A binder for this site on a bacterial YaeQ family protein has a mixed surface to satisfy. Its beta strands display greasy isoleucine, methionine and tyrosine side chains right beside polar ones, with several acidic residues in the strands and adjoining loops. The chemical problem is to cover the nonpolar groups while leaving the polar ones either a partner or access to water.

The target sequence is: MALSARICKAELNVIDMDRHYYQQHSLTLAQHPSETDERLMVRLLVFALQASESLTFTKGLSTDDEPDLWQKSLSDDIELWIELGLPSEKRLKKASGRSQQVIVYTYGSGSAEMWWKQMEAPLARFKNISVFHIDTETTEALSKLVQRNMDVQISLQDGEVTWDSGEKNLSFTPEKLR

The starting binder is an antibody Fv: VH: QVQLVQSGAEVKKPGSSVKVSCKASGGTFSDYFVSWVRQAPGQGLEWMGWIIPVQQMGNYAQKFQGRVIITADESSNTAYMELNSLKSEDTAVYYCAKDQKRKGPYGDKKTLSVETIWGQGTMVTVSS VL: DIVLTQTPLSLPVSLGDQASISCRSSQSLLTSKGINRLHWYLQKPGQSPKLLIYKASNRFSGVPDRFSGSGSGTDFTLKISRVEAEDLGVYFCSQSMSPFRITFGAGTKLELK

Predicted complex (target, then binder):
């Protein structure tokens, strides 16, 4: 029996002055029944932070074999594998072997701190894994902005991210852990 | 060196529209932001929006959302600002301006995020 | 939106005077990387604005060194060490914390006594 996903649509304008990437993306976000509003908005945010013409959402929570987002070459090679949350070492070892680059975006406070303390040493041997953290103040603020139809302006300048959805705006810098 | 030359002054009636042009000479728009800023008589400056001509991608200040259309024709190096449903409060000088990228210490290009080159301005008068 | 409050609105001077113009922001203009996104323009009579100072304290190309900018966060100052006739006009501060919400101060008119 298939459970219904919540469908959100986002018109996302990415103004990345650090990478010189300027693109509008029209996105459909299927929110899995087990996916929180916080995680949904982190997914949208990370899409913007790593945006490219070929970055896509995957089946995510519905499969063990796919990341949350990835970028593939025309020859189907995985150029970028993006994990959200607190993935296991086993999962990251597999991703590292399958992909040119792996990026992890952690969020939350206590669990993310504990995860990093456990993972810092084991991950040191993987040269193609980067780890970022998005603070709880930011993810909580984003979770309150979920709507069925969203118009979002996102800028990146000197590492500072500005999220602007009309009446509400946020500025923050993701923390690079590795 | 790039210069911005704007179209001439206009007199309009309330409820009509105006389209102001801004032509770049001595260079191209390339990856630069072209901004539109207005100044009512005796008042300060008000940002209206910008466009990245190469990407045909623009953004508008909330106050003007729904009334302003900013476009660019890369082949003619000309940007345009159209303001609809004119009111007497829209009487102002309208400026186009552009940002400029500079090489950083590592060969990278950095934007100043400020308007460094301004057009001469276009007076738009809205009166019955 | 970030409100920029300039003081004074009018600054009468004699040539050769030192002049000081204040800009206060309703929110901090200091980024996490230590960059103040506050800029100064001069608009001479009958002319378009011209950039003087960017990122609080950096003089733009061709701007005389008698102009200096200082301050951080919410309080910024433009100083002219010795006013010349060509410095007369209206000075505006501007902020660019977000490319989506650019704002200007109301202006300070520098004029002869």
């Amino acid at each position: 029996m298939a459970l219904s996903a919540r469908i959100c649509k986002a018109e996302l304008n990415v103004i990345d002055m650090d990478r010189h990437y300027y693109q509008q993306h029209s996105l459909t976000l299927a929110q899995h029944p087990s996916e929180t509003d916080e995680r949904l908005m982190v997914r949208l945010l990370v899409f913007a932070l790593q945006a490219s013409e070929s970055l896509t959402f995957t089946k995510g929570l519905s499969t063990d074999d796919e990341p949350d987002l990835w970028q593939k070459s025309l020859s189907d090679d995985i150029e970028l594998w993006i994990e959200l949350g607190l993935p296991s070492e086993k999962r990251l070892k597999k991703a590292s072997g399958r992909s040119q680059q792996v990026i992890v975006y952690t969020y939350g406070s206590g669990s993310a701190e504990m995860w990093w303390k456990q993972m810092e040493a084991p991950l040191a041997r993987f040269k193609n894994i980067s780890v970022f953290h998005i603070d709880t103040e930011t993810t909580e603020a984003l979770s309150k902005l979920v709507q069925r139809n969203m118009d979002v302006q996102i800028s990146l300048q000197d590492g500072e991210v500005t999220w602007d959805s009309g009446e509400k705006n946020l500025s923050f810098t993701p923390e690079k852990l590795r | 060196q790039v210069q911005l030359v704007q179209s001439g002054a206009e007199v309009k009636k309330p409820g009509s529209s105006v389209k102001v042009s801004c032509k770049a000479s001595g260079g191209t728009f390339s990856d630069y932001f072209v901004s539109w800023v207005r100044q009512a008589p005796g008042q300060g400056l008000e940002w209206m929006g910008w466009i990245i001509p190469v990407q045909q991608m623009g953004n508008y200040a909330q106050k003007f959302q729904g009334r302003v259309i900013i476009t660019a024709d890369e082949s003619s190096n000309t940007a345009y600002m159209e303001l609809n449903s004119l009111k007497s409060e829209d009487t102002a000088v309208y400026y186009c301006a552009k940002d400029q990228k500079r090489k950083g210490p590592y060969g990278d290009k950095k934007t100043l995020s400020v308007e460094t080159i301004w057009g001469q301005g276009t007076m738009v008068t809205v009166s019955s | 939106d970030i409100v920029l409050t300039q003081t004074p609105l009018s600054l009468p001077v004699s040539l050769g005077d030192q002049a000081s113009i204040s800009c206060r922001s309703s929110q901090s203009l200091l980024t996490s990387k230590g960059i103040n996104r506050l800029h100064w323009y001069l608009q001479k009579p009958g002319q378009s604005p011209k950039l003087l100072i960017y990122k609080a304290s950096n003089r733009f190309s061709g701007v005389p060194d008698r102009f200096s900018g200082s301050g951080s966060g919410t309080d910024f100052t433009l100083k002219i060490s010795r006013v010349e006739a060509e410095d007369l006009g209206v000075y505006f501060c501007s902020q660019s914390m977000s490319p989506f919400r650019i704002t200007f101060g109301a202006g300070t008119k520098l004029e002869l006594k």

All the structures and effects described here are computed, with each predicted complex judged at its interface, and none is measured. Residues are numbered sequentially along each chain, without a standard antibody scheme.

## Candidate 1: heavy-chain Phe33

Mutating heavy-chain phenylalanine 33 to valine gives a candidate predicted to bind worse than the starting design. The ring, in CDR-H1, rests against target Ile15 and Met17, whereas valine only grazes Met17 and is probably too short to cover this nonpolar patch. Other contacts shift too: light-chain Ile35 leaves target Asp158, and heavy-chain Asn59 moves its hydrogen bond from target Gln153 to Asn13. Phenylalanine stays.

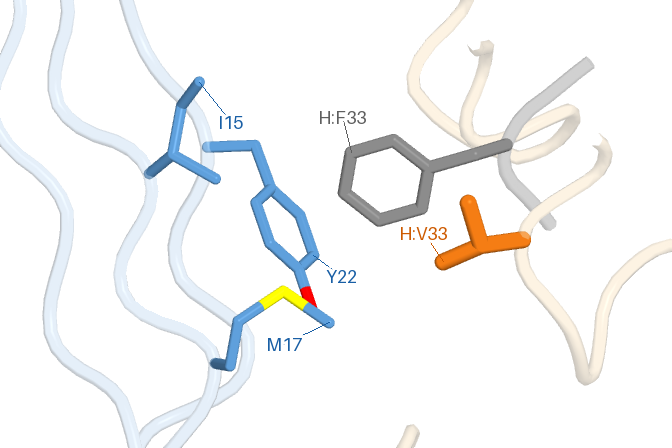
Heavy-chain phenylalanine 33 (gray) to valine (orange), with target Ile15, Met17 and Tyr22 in blue. Dashes in these pictures mark polar contacts in a single prediction; the description keeps to bonds found in a majority of the models.

## Candidate 2: light-chain Phe100

Changing light-chain phenylalanine 100 to glutamine sends computed binding sharply down. This CDR-L3 ring lies across target Ile15, Gln153, Ile154, Ser155 and Asp164. With glutamine, the model cannot place the binder reliably, so there are no new contacts to read. A flexible amide is likely a poor substitute for a broad, flat ring, and the mutation is dropped.

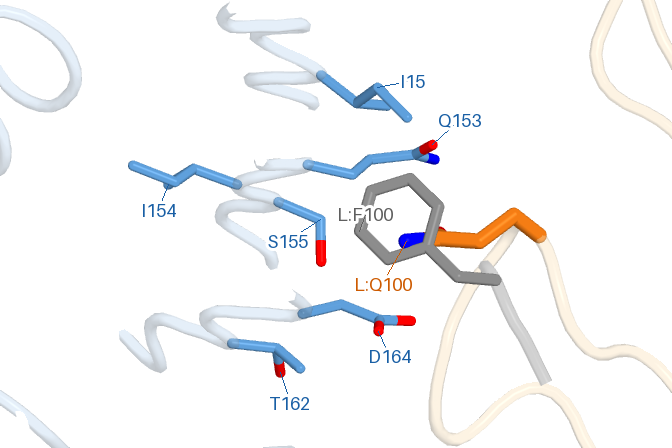
Light-chain phenylalanine 100 to glutamine, beside target Ile15, Gln153, Ser155 and Asp164.

## Candidate 3: heavy-chain Asp99

Swapping heavy-chain aspartate 99 to asparagine leaves computed binding about the same. Neither side chain keeps a steady contact with the target from this CDR-H3 position, which may be why removing the charge matters little. A hydrogen bond appears between heavy-chain Thr111 and target His20, but the starting design remains the best design so far.

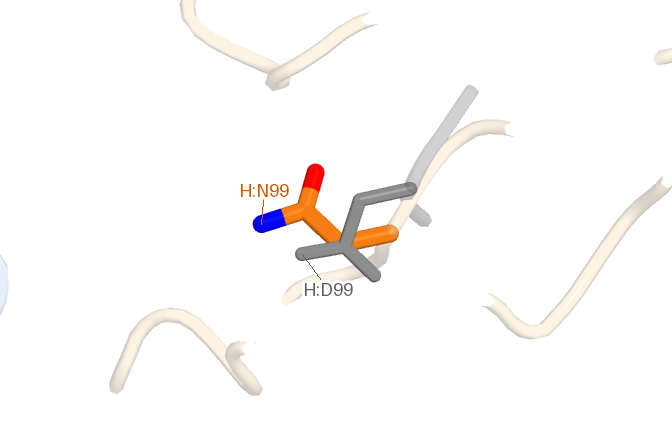
Heavy-chain aspartate 99 to asparagine, with no target residue near enough to show.

## Candidate 4: heavy-chain Lys109

The mutation of heavy-chain lysine 109 to aspartate makes no appreciable difference to predicted binding. Lysine, in CDR-H3, only brushes target His20, and the aspartate version forms a backbone hydrogen bond to it. Such a bond needs no particular side chain, so the reversed charge may have little to do here. It is not kept.

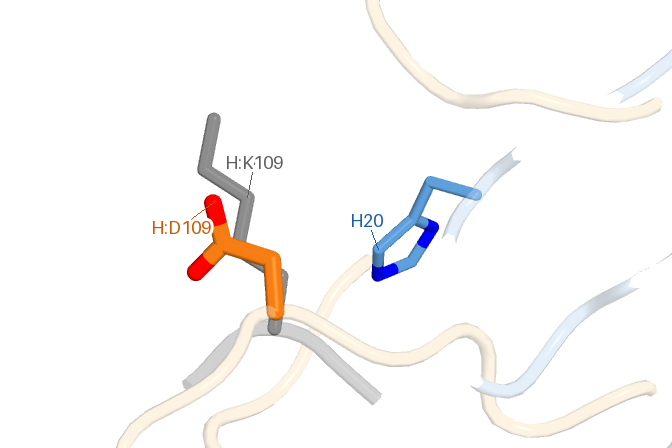
Heavy-chain lysine 109 to aspartate, next to target His20.

## Candidate 5: light-chain Phe100

With light-chain phenylalanine 100 changed to asparagine, the antibody is predicted to bind far worse. Of the ring's wide footprint, only the contact with target Gln153 survives, and heavy-chain Phe33 also loses its hold on target Ile15. The small polar side chain seems unable to span the strands, so phenylalanine is retained.

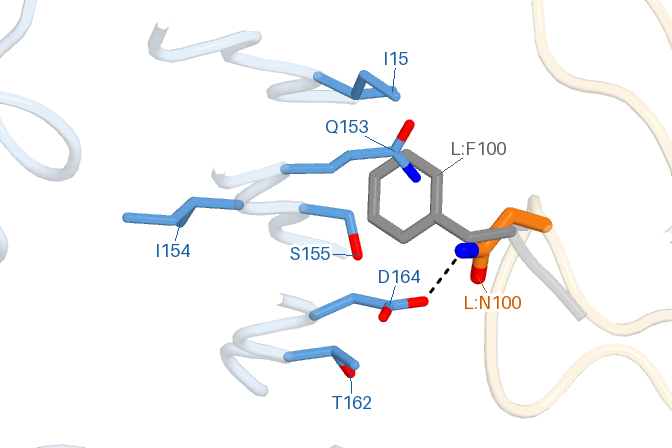
Light-chain phenylalanine 100 to asparagine, with target Ile15, Gln153, Ile154 and Ser155.

## Candidate 6: light-chain Ser98

Taking light-chain serine 98 to leucine makes computed binding go down steeply. Serine, in CDR-L3, lies just within reach of target Thr162 and Asp164, while the leucine candidate has no dependable bound arrangement and is discarded. A branched hydrocarbon may fit poorly beside these polar groups. Even a position with little contact can be sensitive to mutation.

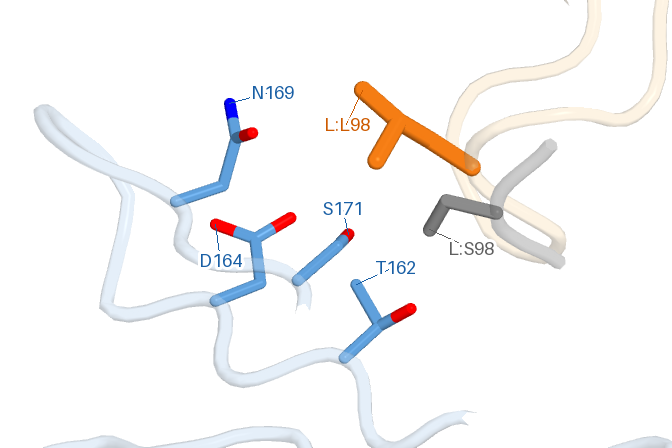
Light-chain serine 98 to leucine, near target Thr162, Asp164, Asn169 and Ser171.

## Candidate 7: light-chain Phe100

Mutating light-chain phenylalanine 100 to arginine yields a candidate predicted to bind much worse. Arginine is large and could in principle pair with target Asp164, but no trustworthy complex emerges. Taken with glutamine and asparagine, this suggests that polar groups, whatever their reach, do not replace the ring's packing against target Ile15 and its neighbors. The ring stays.

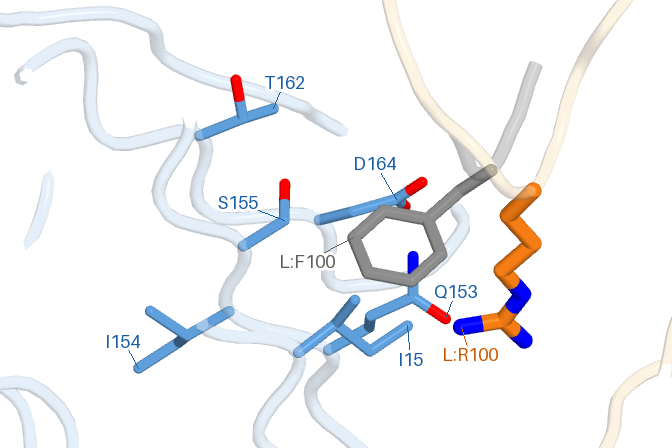
Light-chain phenylalanine 100 to arginine, facing target Ile15, Gln153, Thr162 and Asp164.

## Candidate 8: three positions across both chains

This candidate combines heavy-chain glutamine 55 to arginine, heavy-chain serine 113 to isoleucine and light-chain methionine 97 to leucine. Computed binding is essentially unchanged.

In CDR-H2, Arg55 leans on target Tyr22 as glutamine does, and in CDR-L3, Leu97 skims target Thr162 as methionine does. In CDR-H3, Ile113 gives up serine's hydrogen bond to target Gln157 and meets target Met17, which heavy-chain Phe33 no longer covers. Gains and losses may cancel, though the individual effects cannot be separated. None of the three is carried forward.

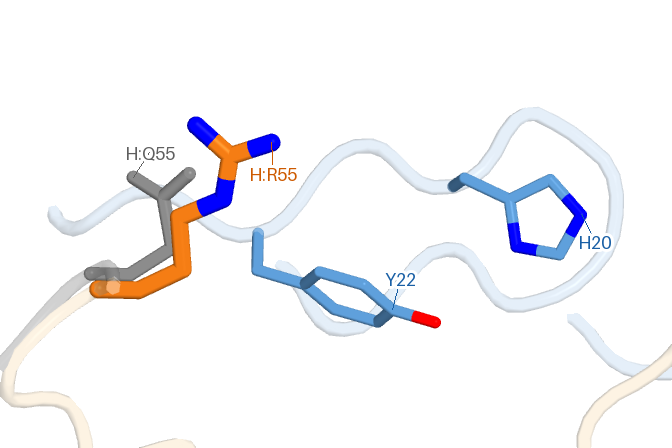
Heavy-chain glutamine 55 to arginine, alongside target His20 and Tyr22.

## Candidate 9: three light-chain positions

Light-chain isoleucine 35 to methionine, serine 98 to glycine and phenylalanine 100 to alanine arrive together, and computed binding falls a long way. Beforehand, Ile35 in CDR-L1 sits against target Asp158, Ser98 makes only light contact and Phe100 spans the strands. Afterward, the binder's placement is too uncertain to interpret. Losing the ring is a plausible cause, given the single mutations there, but the other two may contribute. All are set aside.

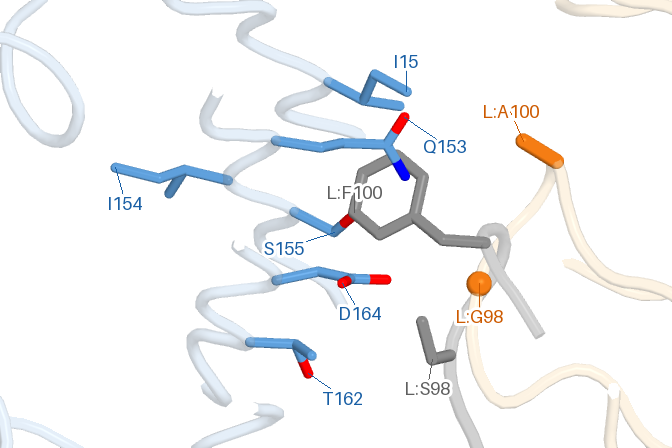
Light-chain phenylalanine 100 to alanine and serine 98 to glycine, with target Ile15, Gln153, Thr162 and Asp164.

## Candidate 10: light-chain Pro99

After the change of light-chain proline 99 to aspartate, the design is predicted to bind far worse. Proline, in CDR-L3, nestles against target Met17 and Ser155, while aspartate produces no convincing bound structure. A carboxylate is costly to pull out of water, and methionine offers it no countercharge, which could explain the loss. The starting design is still the best design so far.

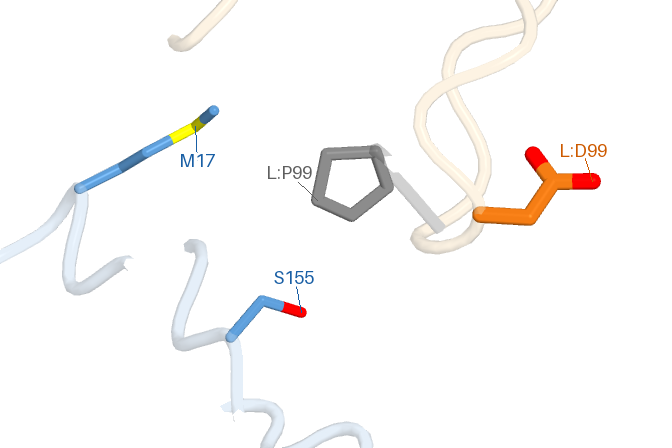
Light-chain proline 99 to aspartate, beside target Met17 and Ser155.

## Candidate 11: heavy-chain Met57

Changing heavy-chain methionine 57 to leucine makes computed binding go up. From CDR-H2, methionine touches target Asn13, Ile15, Tyr22 and Gln23, and leucine keeps all but Asn13 in this model. The contacts alone do not explain the gain. Perhaps the less flexible leucine gives up less freedom on settling into the same patch. This becomes the best design so far.

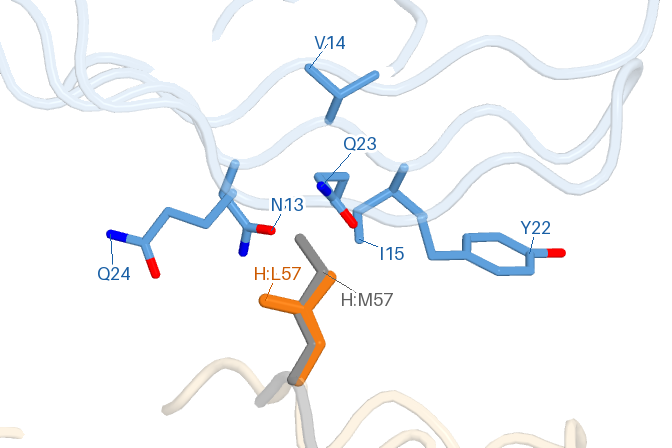
Heavy-chain methionine 57 to leucine, among target Asn13, Ile15, Tyr22 and Gln23.

## Candidate 12: light-chain Lys33

On the design carrying heavy-chain Leu57, mutating light-chain lysine 33 to arginine leaves computed binding level. Lysine, in CDR-L1, has only a glancing contact with target Asp158 here, and arginine adds an equally faint one with Thr173. The charge is conserved and little else appears to change, so lysine stays.

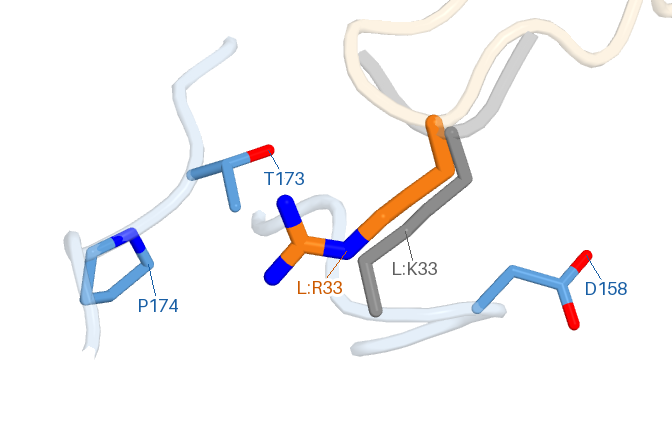
Light-chain lysine 33 to arginine, near target Asp158, Thr173 and Pro174.

## Candidate 13: CDR-H3 and CDR-L3

Here the mutations are heavy-chain serine 113 to glycine, light-chain serine 98 to asparagine and light-chain proline 99 to isoleucine. The candidate is predicted to bind better than the best design so far.

Heavy-chain Gly113 loses the hydrogen bond to target Gln157. Light-chain Asn98 turns a marginal contact with target Thr162 into close packing and hydrogen bonds to Asp164. Light-chain Ile99 retains proline's contacts with target Met17 and Ser155 and also reaches Ile15. Nearby, light-chain Met97 gains a backbone hydrogen bond to target Thr162, and light-chain Lys33 settles against target Asp158.

An amide facing an acid and a hydrocarbon facing a greasy patch both make chemical sense, but no mutation is tested alone, so the credit belongs to the set. All three are carried forward.

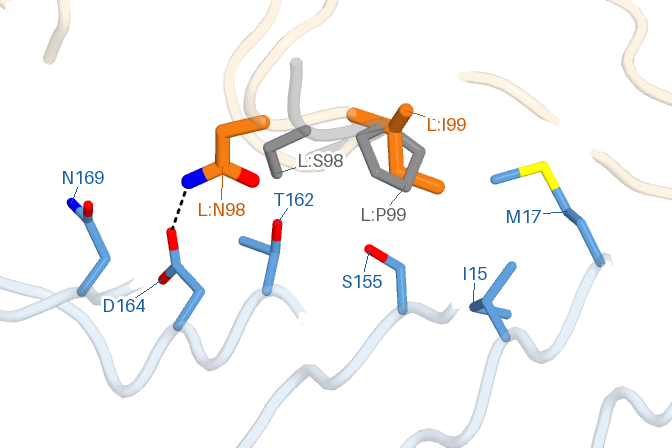
Light-chain proline 99 to isoleucine and serine 98 to asparagine, with target Ile15, Met17, Ser155, Thr162 and Asp164.

## Candidate 14: heavy-chain Asn59

With heavy-chain asparagine 59 mutated to serine, computed binding goes up relative to candidate 13. Both side chains hydrogen bond from CDR-H2 to target Gln153, so the contacts offer no clear reason. The smaller hydroxyl group might make that bond with less crowding. Serine joins the best design so far.

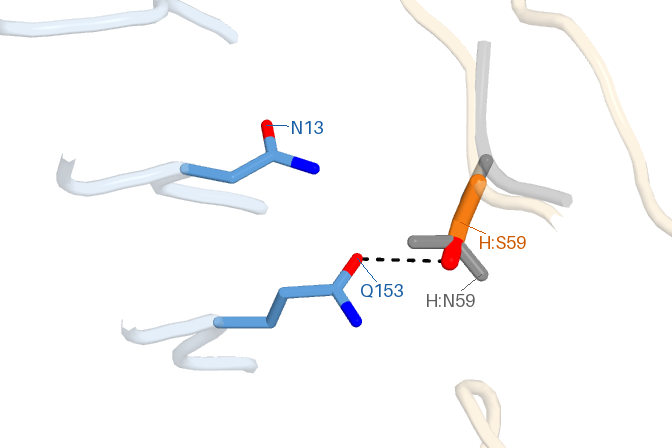
Heavy-chain asparagine 59 to serine, next to target Asn13 and Gln153.

## Candidate 15: light-chain Lys33

Light-chain lysine 33 to arginine, now made on the updated design, is predicted to bind about as well as its parent. Lysine here lies against target Asp158 and hydrogen bonds to its backbone. Arginine keeps the packing without the bond, suggesting that this bond adds little. Lysine remains in place.

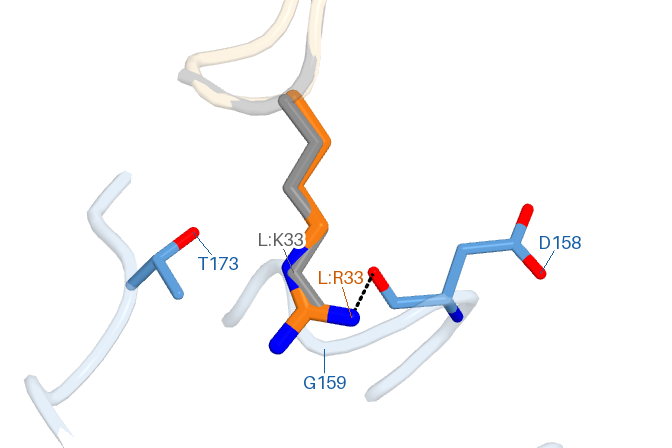
Light-chain lysine 33 to arginine, beside target Asp158, Gly159 and Thr173.

## Candidate 16: light-chain Asn98

Mutating light-chain asparagine 98 to lysine drives computed binding far down. Asparagine engages target Thr162 and Asp164, and one might expect lysine to form a salt bridge with that acid. Instead it hydrogen bonds to target Asn169 and Ser171, apparently too long for the nearer partners. In CDR-L1, light-chain Thr31 also loses contact with target Glu160, and light-chain Arg37 loses its bond to the backbone of target Gln157. Asparagine is kept.

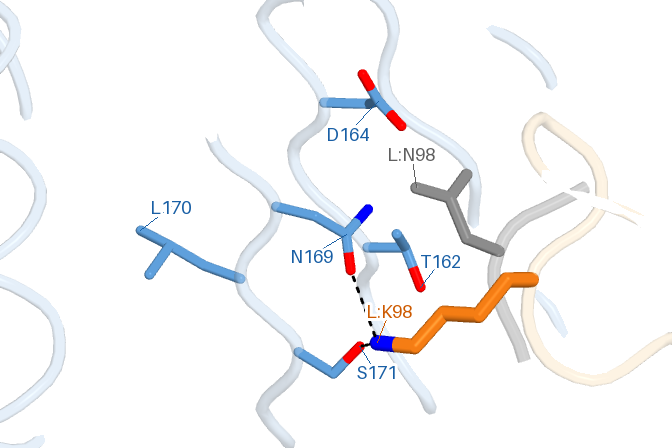
Light-chain asparagine 98 to lysine, with target Thr162, Asp164, Asn169 and Ser171.

## Candidate 17: light-chain Thr31

When light-chain threonine 31 changes to serine, computed binding holds steady. Threonine rests against target Glu160, while serine, one methyl group smaller, makes no lasting contact. That bit of CDR-L1 packing seems dispensable, and the best design so far is left as it is.

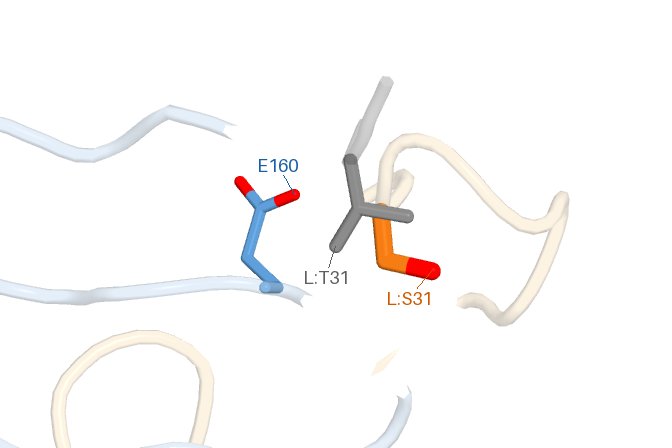
Light-chain threonine 31 to serine, near target Glu160.

## What this target wants

The best design overall is candidate 14, predicted to bind far better than the start. It carries heavy-chain Leu57, Ser59 and Gly113 with light-chain Asn98 and Ile99, and its interface is modelled with confidence.

Its sequence is: VH: QVQLVQSGAEVKKPGSSVKVSCKASGGTFSDYFVSWVRQAPGQGLEWMGWIIPVQQLGSYAQKFQGRVIITADESSNTAYMELNSLKSEDTAVYYCAKDQKRKGPYGDKKTLGVETIWGQGTMVTVSS VL: DIVLTQTPLSLPVSLGDQASISCRSSQSLLTSKGINRLHWYLQKPGQSPKLLIYKASNRFSGVPDRFSGSGSGTDFTLKISRVEAEDLGVYFCSQSMNIFRITFGAGTKLELK

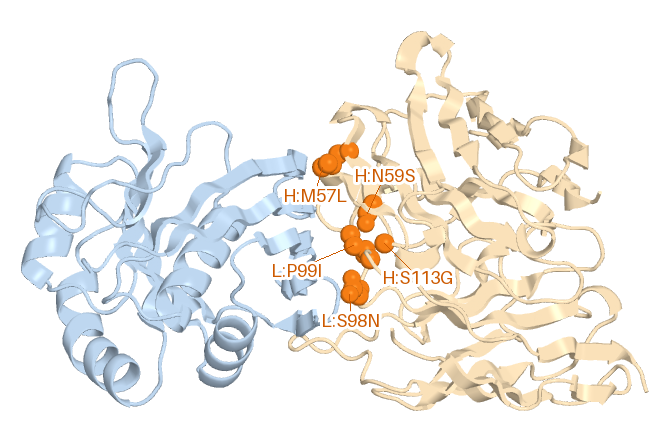
The final complex, with the target pale blue, the binder pale orange and side chains that differ from the start as orange spheres.

The predictions favor a nonpolar cover over target Ile15 and Met17, built from both chains: heavy-chain Phe33, Trp50 and Leu57, and light-chain Ile99 and Phe100. The strongest evidence is for the aromatic ring at light-chain 100, where every replacement tried greatly lowers computed binding. Phenylalanine is also preferred to valine at heavy-chain 33, and leucine to methionine at heavy-chain 57. Beside this patch, heavy-chain Tyr32, Ile52 and Gln55 gather around target Tyr22.

At the polar border, the models favor short hydrogen-bonding side chains: serine at heavy-chain 59 for target Gln153 and, as part of a combined change, asparagine at light-chain 98 for target Asp164. Light-chain Arg101 forms a salt bridge with that same acid, and light-chain Ser32 bonds to target Glu160 and Thr173, though neither is tested by mutation.

The changes to avoid, by these predictions, are shrinking either phenylalanine, putting polar side chains at light-chain 100 or an acid at light-chain 99, and placing leucine or lysine at light-chain 98. Conservative swaps at light-chain 31 and 33, and charge changes at heavy-chain 99 and 109, are expected to do little either way.